Antibody variants against tail completion protein gp17

The target is tail completion protein gp17 from Wohlfahrtiimonas chitiniclastica: MNQLIFNLFYQDDELKKLLTHKGMPQIFSGGLAPLDGALPYVTWQIISKVPTQTMGNQTKNNRSRIQFDIYSSDERQALQIQKLFNQRLERIGYVLRSAGPMREPETKHYRISQDVSFITGDLYE

The starting antibody Fv, numbered sequentially along each chain, is: VH: QVQLVQSGAEVKKPGASVKVSCKAFGYTSTDPLTHWVRQAPGQGLEWVGWIDLDGGPTRYAQKFQGRVTMTRDTSISTAYMELSRLRSDDTAVYYCARYESPYVVALSSWGQGTMVTVSS VL: DIQMTQSPSSVSASVGDRVTIACQASQYINSDVNWYQQRPGKAPQLLIYKASSLQSGVPSRFSGSGSGTDFTLTINSLQPEDFATYYCQQALTGPPTFGGGTKLEIK

This is the structural model for those sequences.
Amino acid sequence: MNQLIFNLFYQDDELKKLLTHKGMPQIFSGGLAPLDGALPYVTWQIISKVPTQTMGNQTKNNRSRIQFDIYSSDERQALQIQKLFNQRLERIGYVLRSAGPMREPETKHYRISQDVSFITGDLYE
Amino acid sequence: QVQLVQSGAEVKKPGASVKVSCKAFGYTSTDPLTHWVRQAPGQGLEWVGWIDLDGGPTRYAQKFQGRVTMTRDTSISTAYMELSRLRSDDTAVYYCARYESPYVVALSSWGQGTMVTVSS
Amino acid sequence: DIQMTQSPSSVSASVGDRVTIACQASQYINSDVNWYQQRPGKAPQLLIYKASSLQSGVPSRFSGSGSGTDFTLTINSLQPEDFATYYCQQALTGPPTFGGGTKLEIK
């Protein structure tokens, strides 16, 4: 999963430009965040994996539901990251739900939350 | 590799509908989407839309919105494309195509094509 | 929509020649371009993905290059089976878009 997310999103030149700080990728799993508080950044978390099966005795696939959260101090930048992300995502999946931009009460930063669906086979887990 | 086999050629009159099938054979694909692409005689390739065979949504090119419906029968690994209110400029070969991997976003598997002729 | 412009629309060449086909995107698309070959009466076949990666089973006389907006397909030492139409396709966004095609003809 981590390699798929990096290949799809961080290796994209426009997203890489927006999501790099001091040479470091600003895409983090789960409860991780930039130690220096840099913005923008994205987090991802697997919500569920649901087995799917094709005809016969073929390799089983998983449909992974993943939550992405986009954080930015600038509402327009958060929406820009969302747009770029969704355009690339729709090559191999689709958005299930989207919420935001929401202003976080503690930090006053903007957050966009999206649940997305990918199919992942056993070879890609 | 996945093999895609399409239904046979069809001749239709203007105003009719056509439904083309695309059956997948072979190993499990890790890309859920089946694309439909058409090619009018002597012309280039034109994307029509895609459908997720595993129960997800459909998406159509704006040009076909309201006239195309894509469906599936997952029990037989078959995708369908139905085009309604046919016009003479819908005469084309209709292909189904798929990616083989989410890491390689390229249409590596194509059906043999289904010729649809619309004439009065 | 991302538009893909191919040039030339046709090219005449002889067996053994080197041919270069160009494709230009209407916006920056990284290296997210694919190339297809279509022989007369046949479905398209993938040749190159991600601008320069050769699909399995494709002869090494085919190569691709470019990034950003300008891409090329090169065929070294043309063979008789290479006389076909070639399409580029952007793979940056979910809906693919194809170039208009380049027909490669004998002489």
């Amino acid at each position: 999963m981590n390699q798929l997310i990096f290949n799809l999103f961080y290796q994209d030149d426009e997203l890489k430009k927006l999501l790099t700080h001091k040479g470091m990728p600003q895409i983090f799993s789960g409860g991780l965040a930039p130690l220096d508080g840099a913005l923008p950044y994205v987090t991802w978390q697997i919500i569920s994996k649901v087995p799917t099966q094709t005809m016969g005795n073929q390799t089983k696939n998983n449909r992974s539901r993943i939550q992405f959260d986009i954080y930015s101090s600038d509402e327009r930048q958060a929406l820009q990251i969302q747009k770029l992300f969704n355009q690339r995502l729709e090559r191999i999946g689709y958005v299930l739900r989207s919420a935001g931009p929401m202003r976080e009460p503690e930090t006053k930063h903007y957050r966009i939350s999206q649940d997305v669906s990918f199919i992942t086979g056993d070879l890609y887990e | 590799q996945v093999q895609l086999v399409q239904s046979g050629a069809e001749v239709k009159k203007p105003g009719a509908s056509v439904k083309v099938s695309c059956k997948a054979f072979g190993y499990t694909s890790t890309d859920p989407l089946t694309h439909w692409v058409r090619q009018a005689p002597g012309q280039g390739l034109e994307w029509v839309g895609w459908i997720d065979l595993d129960g997800g949504p459909t998406r159509y090119a704006q040009k076909f919105q309201g006239r195309v419906t894509m469906t599936r029968d997952t029990s037989i690994s078959t995708a369908y494309m139905e085009l309604s209110r046919l016009r003479s400029d819908d005469t084309a070969v209709y292909y189904c195509a798929r990616y083989e991997s989410p890491y390689v976003v390229a249409l590596s598997s194509w059906g043999q094509g289904t010729m649809v002729t619309v004439s009065s | 929509d991302i538009q893909m412009t191919q040039s030339p629309s046709s090219v005449s060449a002889s067996v053994g020649d080197r041919v270069t086909i160009a494709c230009q995107a209407s916006q920056y698309i990284n290296s997210d371009v694919n190339w297809y070959q279509q022989r007369p009466g046949k479905a398209p076949q993938l040749l190159i993905y991600k601008a320069s990666s050769l699909q399995s089973g494709v002869p090494s006389r085919f190569s691709g290059s470019g990034s950003g907006t300008d891409f090329t397909l090169t065929i070294n030492s043309l063979q008789p089976e290479d006389f076909a139409t070639y399409y580029c396709q952007q793979a940056l966004t979910g809906p693919p878009t194809f170039g208009g095609g380049t027909k490669l003809e004998i002489k």

Every structure here, and every verdict on whether a mutation helps, harms or spares binding, is computed rather than measured.

The first design takes the starting antibody as its template and changes light-chain tyrosine 28 to lysine. Predicted affinity is lower. The tyrosine lies against the target's Asp13 and hydrogen bonds to it. Lysine might seem a natural partner for an aspartate, but it yields no reliable model of the complex, suggesting that opposite charge cannot replace the ring and its hydroxyl.

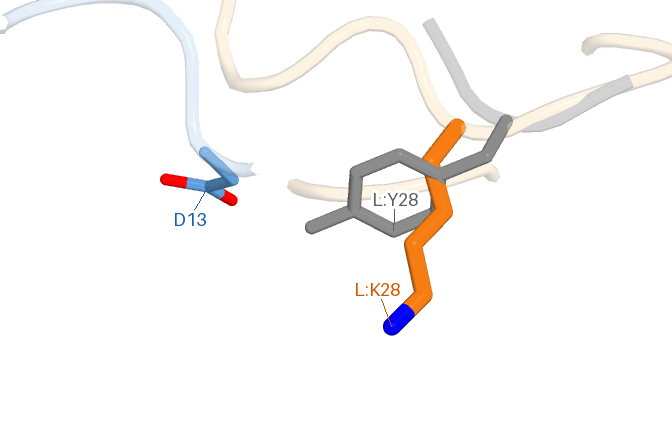
Light-chain tyrosine 28 to lysine beside target Asp13, with the old side chain gray, the new one orange and target residues blue. Only one of the repeated predictions is pictured each time, with dashes for its possible hydrogen bonds; some don't hold up in repeat predictions, and the text doesn't count them.

Changing heavy-chain aspartate 52 to asparagine leaves predicted binding about the same. The aspartate forms a salt bridge with target Arg63, and touches and hydrogen bonds to target Tyr94. With neutral asparagine, the antibody docks differently and this residue only grazes target Asn86. The tie therefore says little about the original contacts, and the template stays.

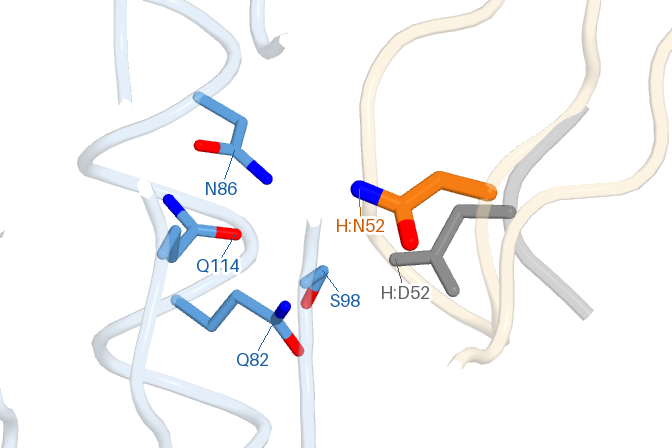
Heavy-chain aspartate 52 to asparagine near target Gln82, Asn86, Ser98 and Gln114, with the old binder overlaid on the new pose.

Light-chain alanine 91 to aspartate is predicted to impair binding. The alanine's backbone hydrogen bonds to target Arg91, whereas the variant cannot be placed with confidence. A larger, charged side chain may disturb that close approach, even with an arginine nearby.

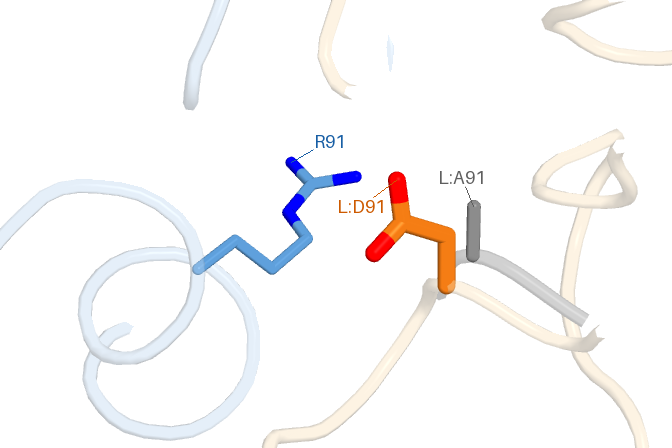
Light-chain alanine 91 to aspartate beside target Arg91.

Pairing heavy-chain proline 32 to serine with heavy-chain valine 105 to proline brings a large predicted loss. In the template, Pro32 rests on target Ile119 and Val105 on target Arg91. No dependable complex emerges for the variant. Serine offers less nonpolar surface and a new proline could bend the loop, but their effects cannot be separated.

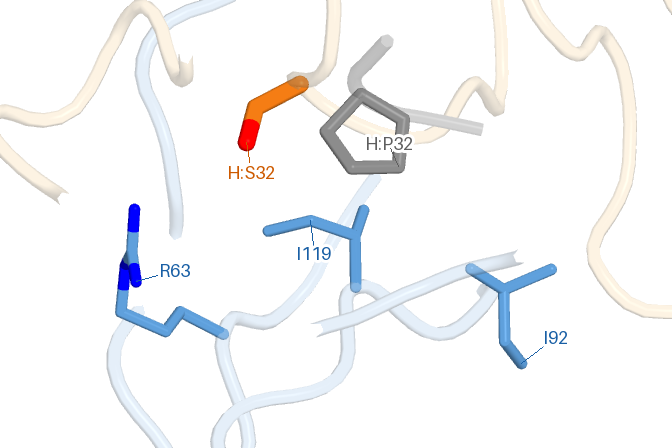
Heavy-chain proline 32 to serine among target Arg63, Ile92 and Ile119.

With light-chain threonine 93 changed to serine, the modelled interaction gets much weaker. The threonine only brushes target Gln87 and Arg91, and the variant's placement is uncertain. These contacts do not explain why one methyl group matters so much.

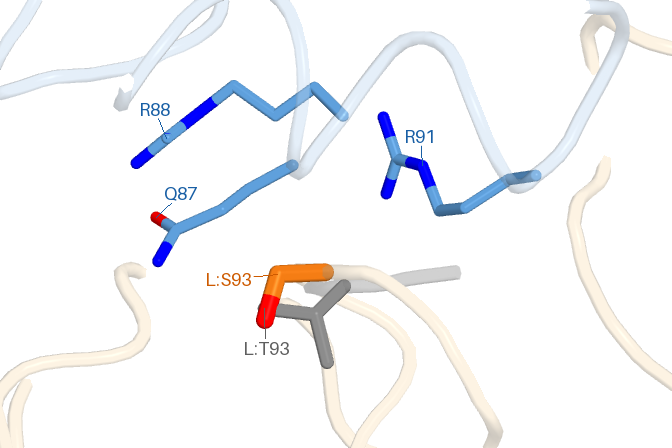
Light-chain threonine 93 to serine near target Gln87, Arg88 and Arg91.

Heavy-chain proline 102 to alanine makes little difference to predicted affinity. Alanine sits against target Leu4 and Ile92 as proline does, so a small nonpolar side chain seems sufficient. Added packing elsewhere, on target Ile92 and Met55, brings no clear advantage, and the template keeps its proline.

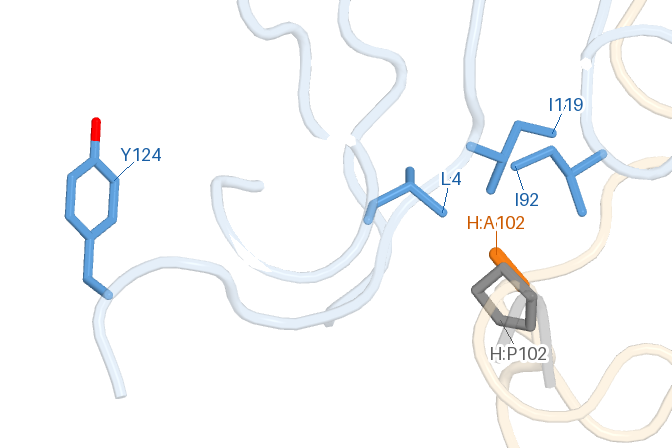
Heavy-chain proline 102 to alanine among target Leu4, Ile92, Ile119 and Tyr124.

Next comes light-chain tyrosine 28 to arginine, and predicted affinity is far lower. No trustworthy arrangement replaces the tyrosine's packing and hydrogen bond with target Asp13. Taken with the lysine result, this suggests that the site prefers an aromatic hydrogen bond donor to a flexible positive side chain.

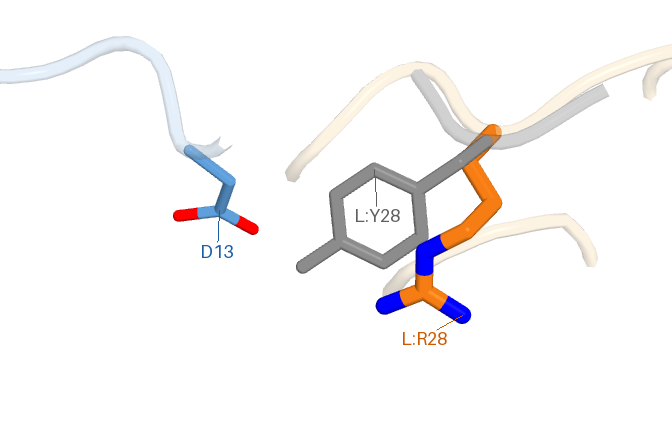
Light-chain tyrosine 28 to arginine beside target Asp13.

A design combining heavy-chain tryptophan 50 to asparagine and heavy-chain tyrosine 99 to glutamine is predicted to impair binding severely. The original residues make only glancing contact with target Glu90 and Arg91, respectively, and the new binding geometry is unresolved. The rings may support the antibody's own loops, though neither mutation can be singled out.

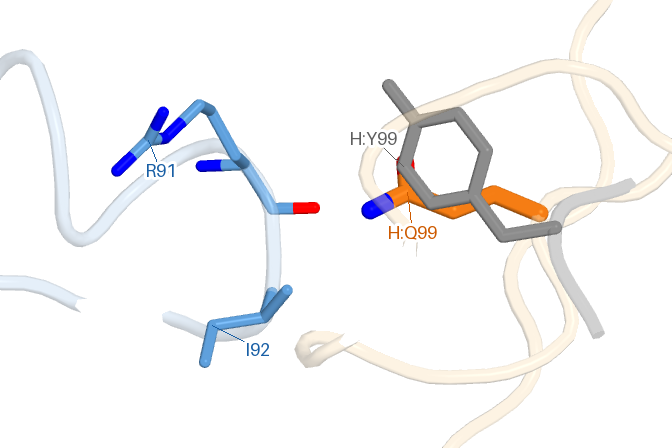
Heavy-chain tyrosine 99 to glutamine, overlaid on the template's pose near target Arg91 and Ile92.

Heavy-chain proline 57 to methionine, together with heavy-chain arginine 59 to tryptophan, also gives a large predicted loss. Pro57 leans on target Tyr94, while Arg59 forms a salt bridge with target Glu90. The variant has no convincing fit, which could reflect added bulk, the missing charge or both.

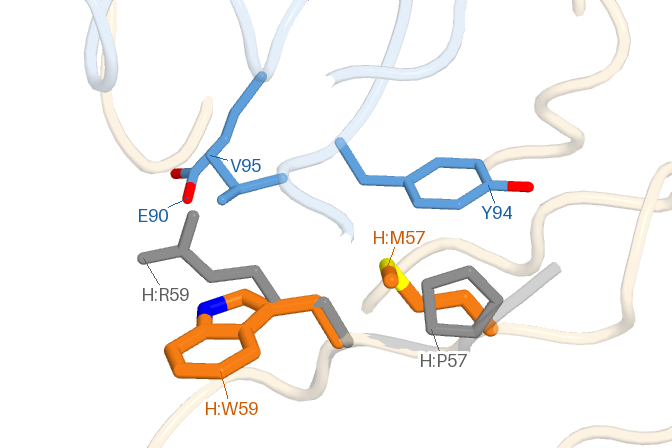
Heavy-chain proline 57 to methionine and arginine 59 to tryptophan, overlaid on the template's pose near target Glu90, Tyr94 and Val95.

When heavy-chain tyrosine 103 and light-chain glycine 94 both become leucine, the modelled interaction gets stronger. Heavy-chain Leu103 keeps the contact with target Leu4 and trades target Tyr124 for Leu123. Light-chain Leu94 lies against target Glu90, replacing the glycine's backbone hydrogen bond with target Gln87. Packing also appears on target Met55, Gln87 and Gly121, while heavy-chain Asp52 loses its hydrogen bond to target Tyr94 and heavy-chain Arg59 loses its salt bridge. Better packing plausibly outweighs the lost polar bonds, with the credit belonging to the pair. This design becomes the template.

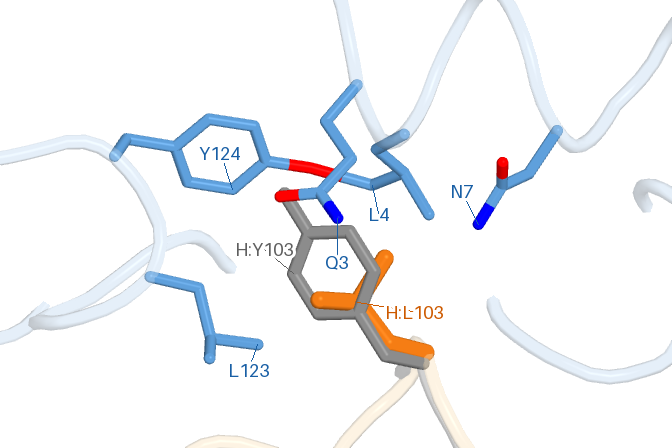
Heavy-chain tyrosine 103 to leucine among target Gln3, Leu4, Asn7, Leu123 and Tyr124.

On this template, heavy-chain tyrosine 99 to phenylalanine sharply lowers predicted affinity. The tyrosine only skims target Arg91, yet without its hydroxyl the complex cannot be modelled reliably. That group may have a polar role that this slight contact does not reveal.

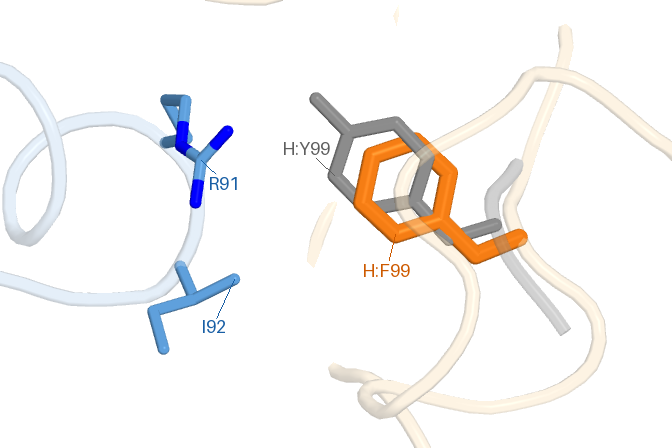
Heavy-chain tyrosine 99 to phenylalanine, overlaid on the template's pose near target Arg91 and Ile92.

Heavy-chain glycine 55 to aspartate produces a predicted gain. Glycine has no consistent contact with the target, whereas aspartate nestles against target Arg63 and Tyr94, making a salt bridge to the first and a hydrogen bond to the second. A short acidic side chain seems well matched to these two hydrogen bond donors. Heavy-chain Arg59 also regains its salt bridge to target Glu90, whose backbone now bonds to heavy-chain Trp50. The mutation is carried forward.

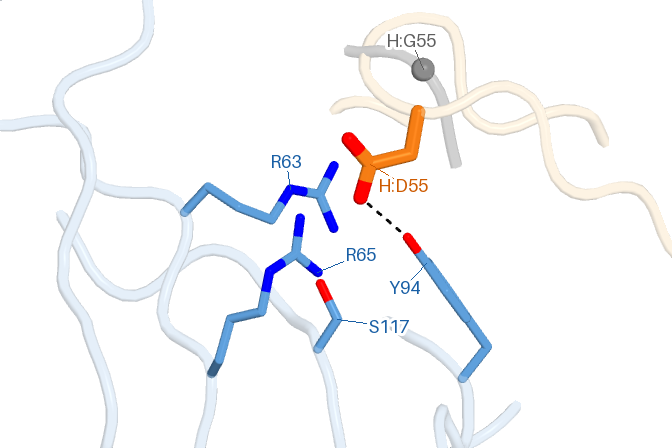
Heavy-chain glycine 55 to aspartate among target Arg63, Arg65, Tyr94 and Ser117.

Light-chain leucine 92 to tryptophan makes the modelled interaction far weaker. Tryptophan retains the leucine's packing on target Arg88, adds a backbone hydrogen bond to it and reaches target Asp12. Other contacts appear too, but light-chain Asn30 loses its hydrogen bond to target Asp12, heavy-chain Trp50 its bond to target Glu90, and heavy-chain Pro102 its contact with target Leu4. The large ring seems to gain contacts at the expense of more useful ones.

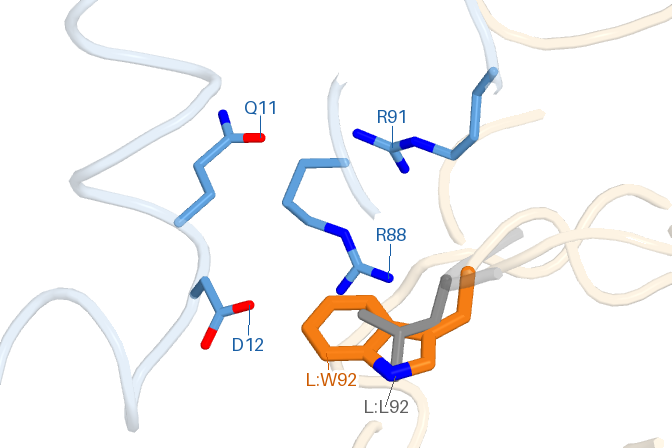
Light-chain leucine 92 to tryptophan among target Gln11, Asp12, Arg88 and Arg91.

Mutating heavy-chain proline 57 to leucine causes a steep predicted loss. Proline sits against target Tyr94, and the leucine variant has no well-defined docking. Along with the earlier design containing methionine here, this hints that proline's compact shape or rigid backbone matters more than hydrophobicity alone.

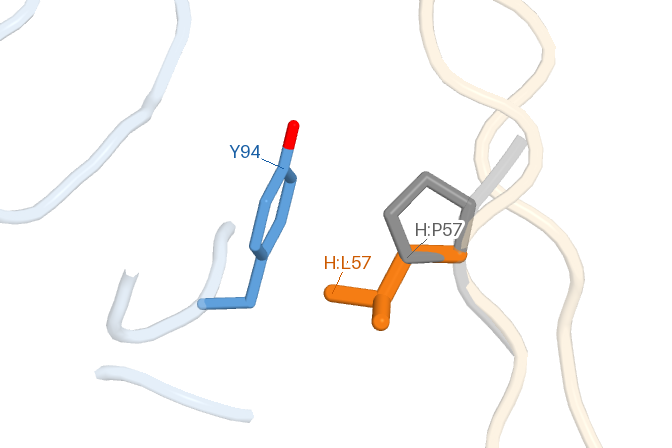
Heavy-chain proline 57 to leucine, overlaid on the template's pose beside target Tyr94.

For light-chain asparagine 30 to arginine, predicted affinity is much lower. Asparagine hydrogen bonds to target Asp12 and to the backbone of target Asp13, which it also touches. The variant gives no credible bound structure. Arginine complements the local charge but is probably too long to reproduce these short-range bonds.

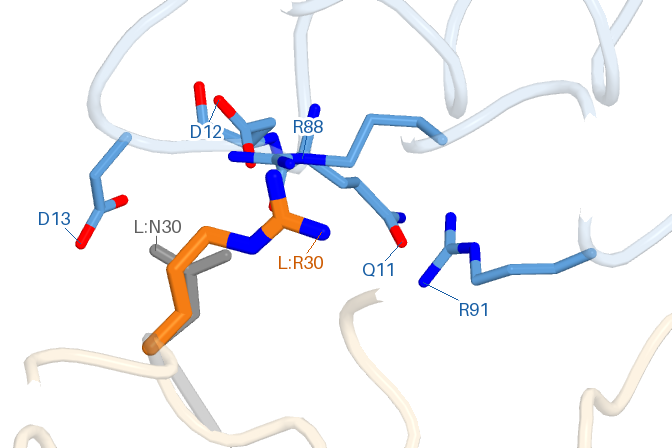
Light-chain asparagine 30 to arginine, overlaid on the template's pose near target Gln11, Asp12, Asp13, Arg88 and Arg91.

Heavy-chain aspartate 52 to glutamine is predicted to improve binding. The salt bridge to target Arg63 becomes a hydrogen bond, and glutamine also bonds to the backbone of target Ile92 and rests on target Tyr94. Elsewhere, target Arg88 gains a salt bridge with light-chain Asp32 and loses its contact with light-chain Leu92. Glutamine's extra reach may explain why it helps where asparagine did not, although this template also has heavy-chain Asp55 to pair with target Arg63. The mutation joins the template.

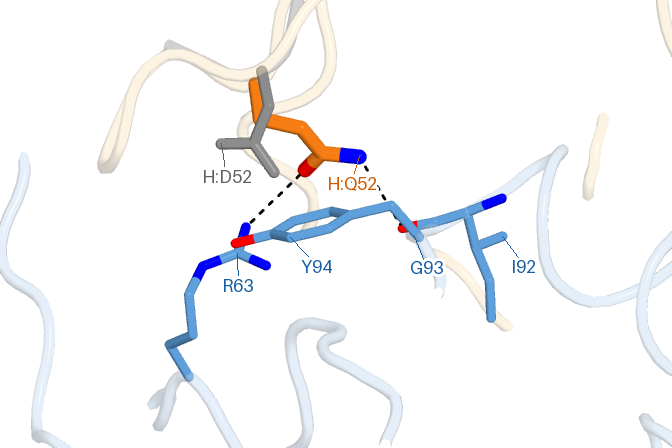
Heavy-chain aspartate 52 to glutamine among target Arg63, Ile92, Gly93 and Tyr94.

Changing both heavy-chain aspartate 55 and heavy-chain tyrosine 99 to tryptophan gives a large predicted loss. Trp55 still touches target Arg63 and Tyr94 but lacks the aspartate's salt bridge and hydrogen bond. Tyr99 hydrogen bonds to the backbone of target Arg91 in this template, whereas Trp99 simply lies against target Ile92. Heavy-chain Trp50 and Gln52 also lose their bonds to the target backbone. Bulk appears to be a poor substitute for these polar bonds, though each mutation's share is unknown.

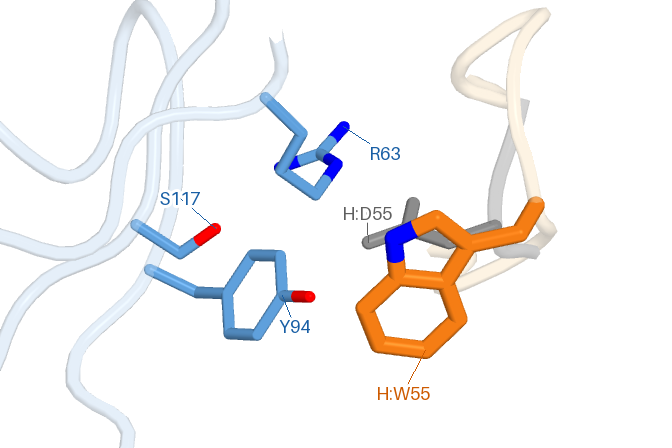
Heavy-chain aspartate 55 to tryptophan near target Arg63, Tyr94 and Ser117.

The best design overall carries heavy-chain Gln52, Asp55 and Leu103 with light-chain Leu94. Its interface is modelled with confidence, and its predicted binding is far better than that of the starting antibody.

Its sequence is: VH: QVQLVQSGAEVKKPGASVKVSCKAFGYTSTDPLTHWVRQAPGQGLEWVGWIQLDDGPTRYAQKFQGRVTMTRDTSISTAYMELSRLRSDDTAVYYCARYESPLVVALSSWGQGTMVTVSS VL: DIQMTQSPSSVSASVGDRVTIACQASQYINSDVNWYQQRPGKAPQLLIYKASSLQSGVPSRFSGSGSGTDFTLTINSLQPEDFATYYCQQALTLPPTFGGGTKLEIK

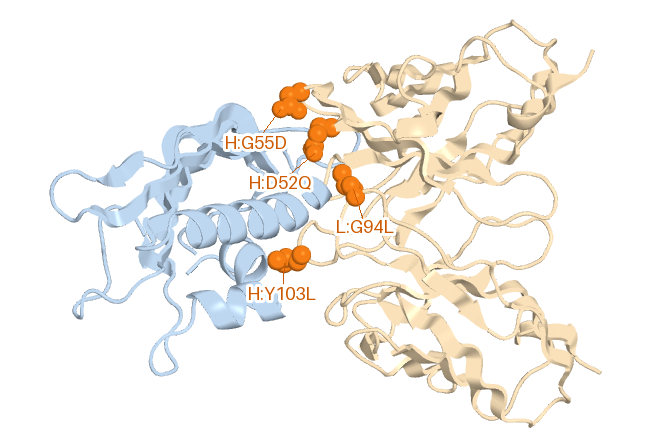
The whole final complex, with the target pale blue, the binder pale orange and side chains that differ from the start as orange spheres.

Around the target's Arg63 and Tyr94, the predictions favor short acids at heavy-chain positions 54 and 55, a glutamine at 52 that reaches the target backbone, and a compact proline at 57. Along target Glu90 and Arg91, the favored design uses heavy-chain Arg59 for a salt bridge, heavy-chain Trp50 and Tyr99 for hydrogen bonds to the backbone, and light-chain Ala91 and Leu94 for a close fit. The nonpolar patch at target Leu4 and Ile92 accepts proline or alanine at heavy-chain 102, next to a leucine at 103 that was tested only alongside light-chain Leu94. The acidic target residues Asp12 and Asp13 are best served by neutral hydrogen bond donors, light-chain Tyr28 and Asn30.

The predictions argue against long positive side chains at light-chain 28 and 30, an acid at light-chain 91, and extra bulk at light-chain 92 or heavy-chain 57. They also discourage trimming heavy-chain Tyr99 or light-chain Thr93, where removing a single hydroxyl or methyl group brings a large predicted loss.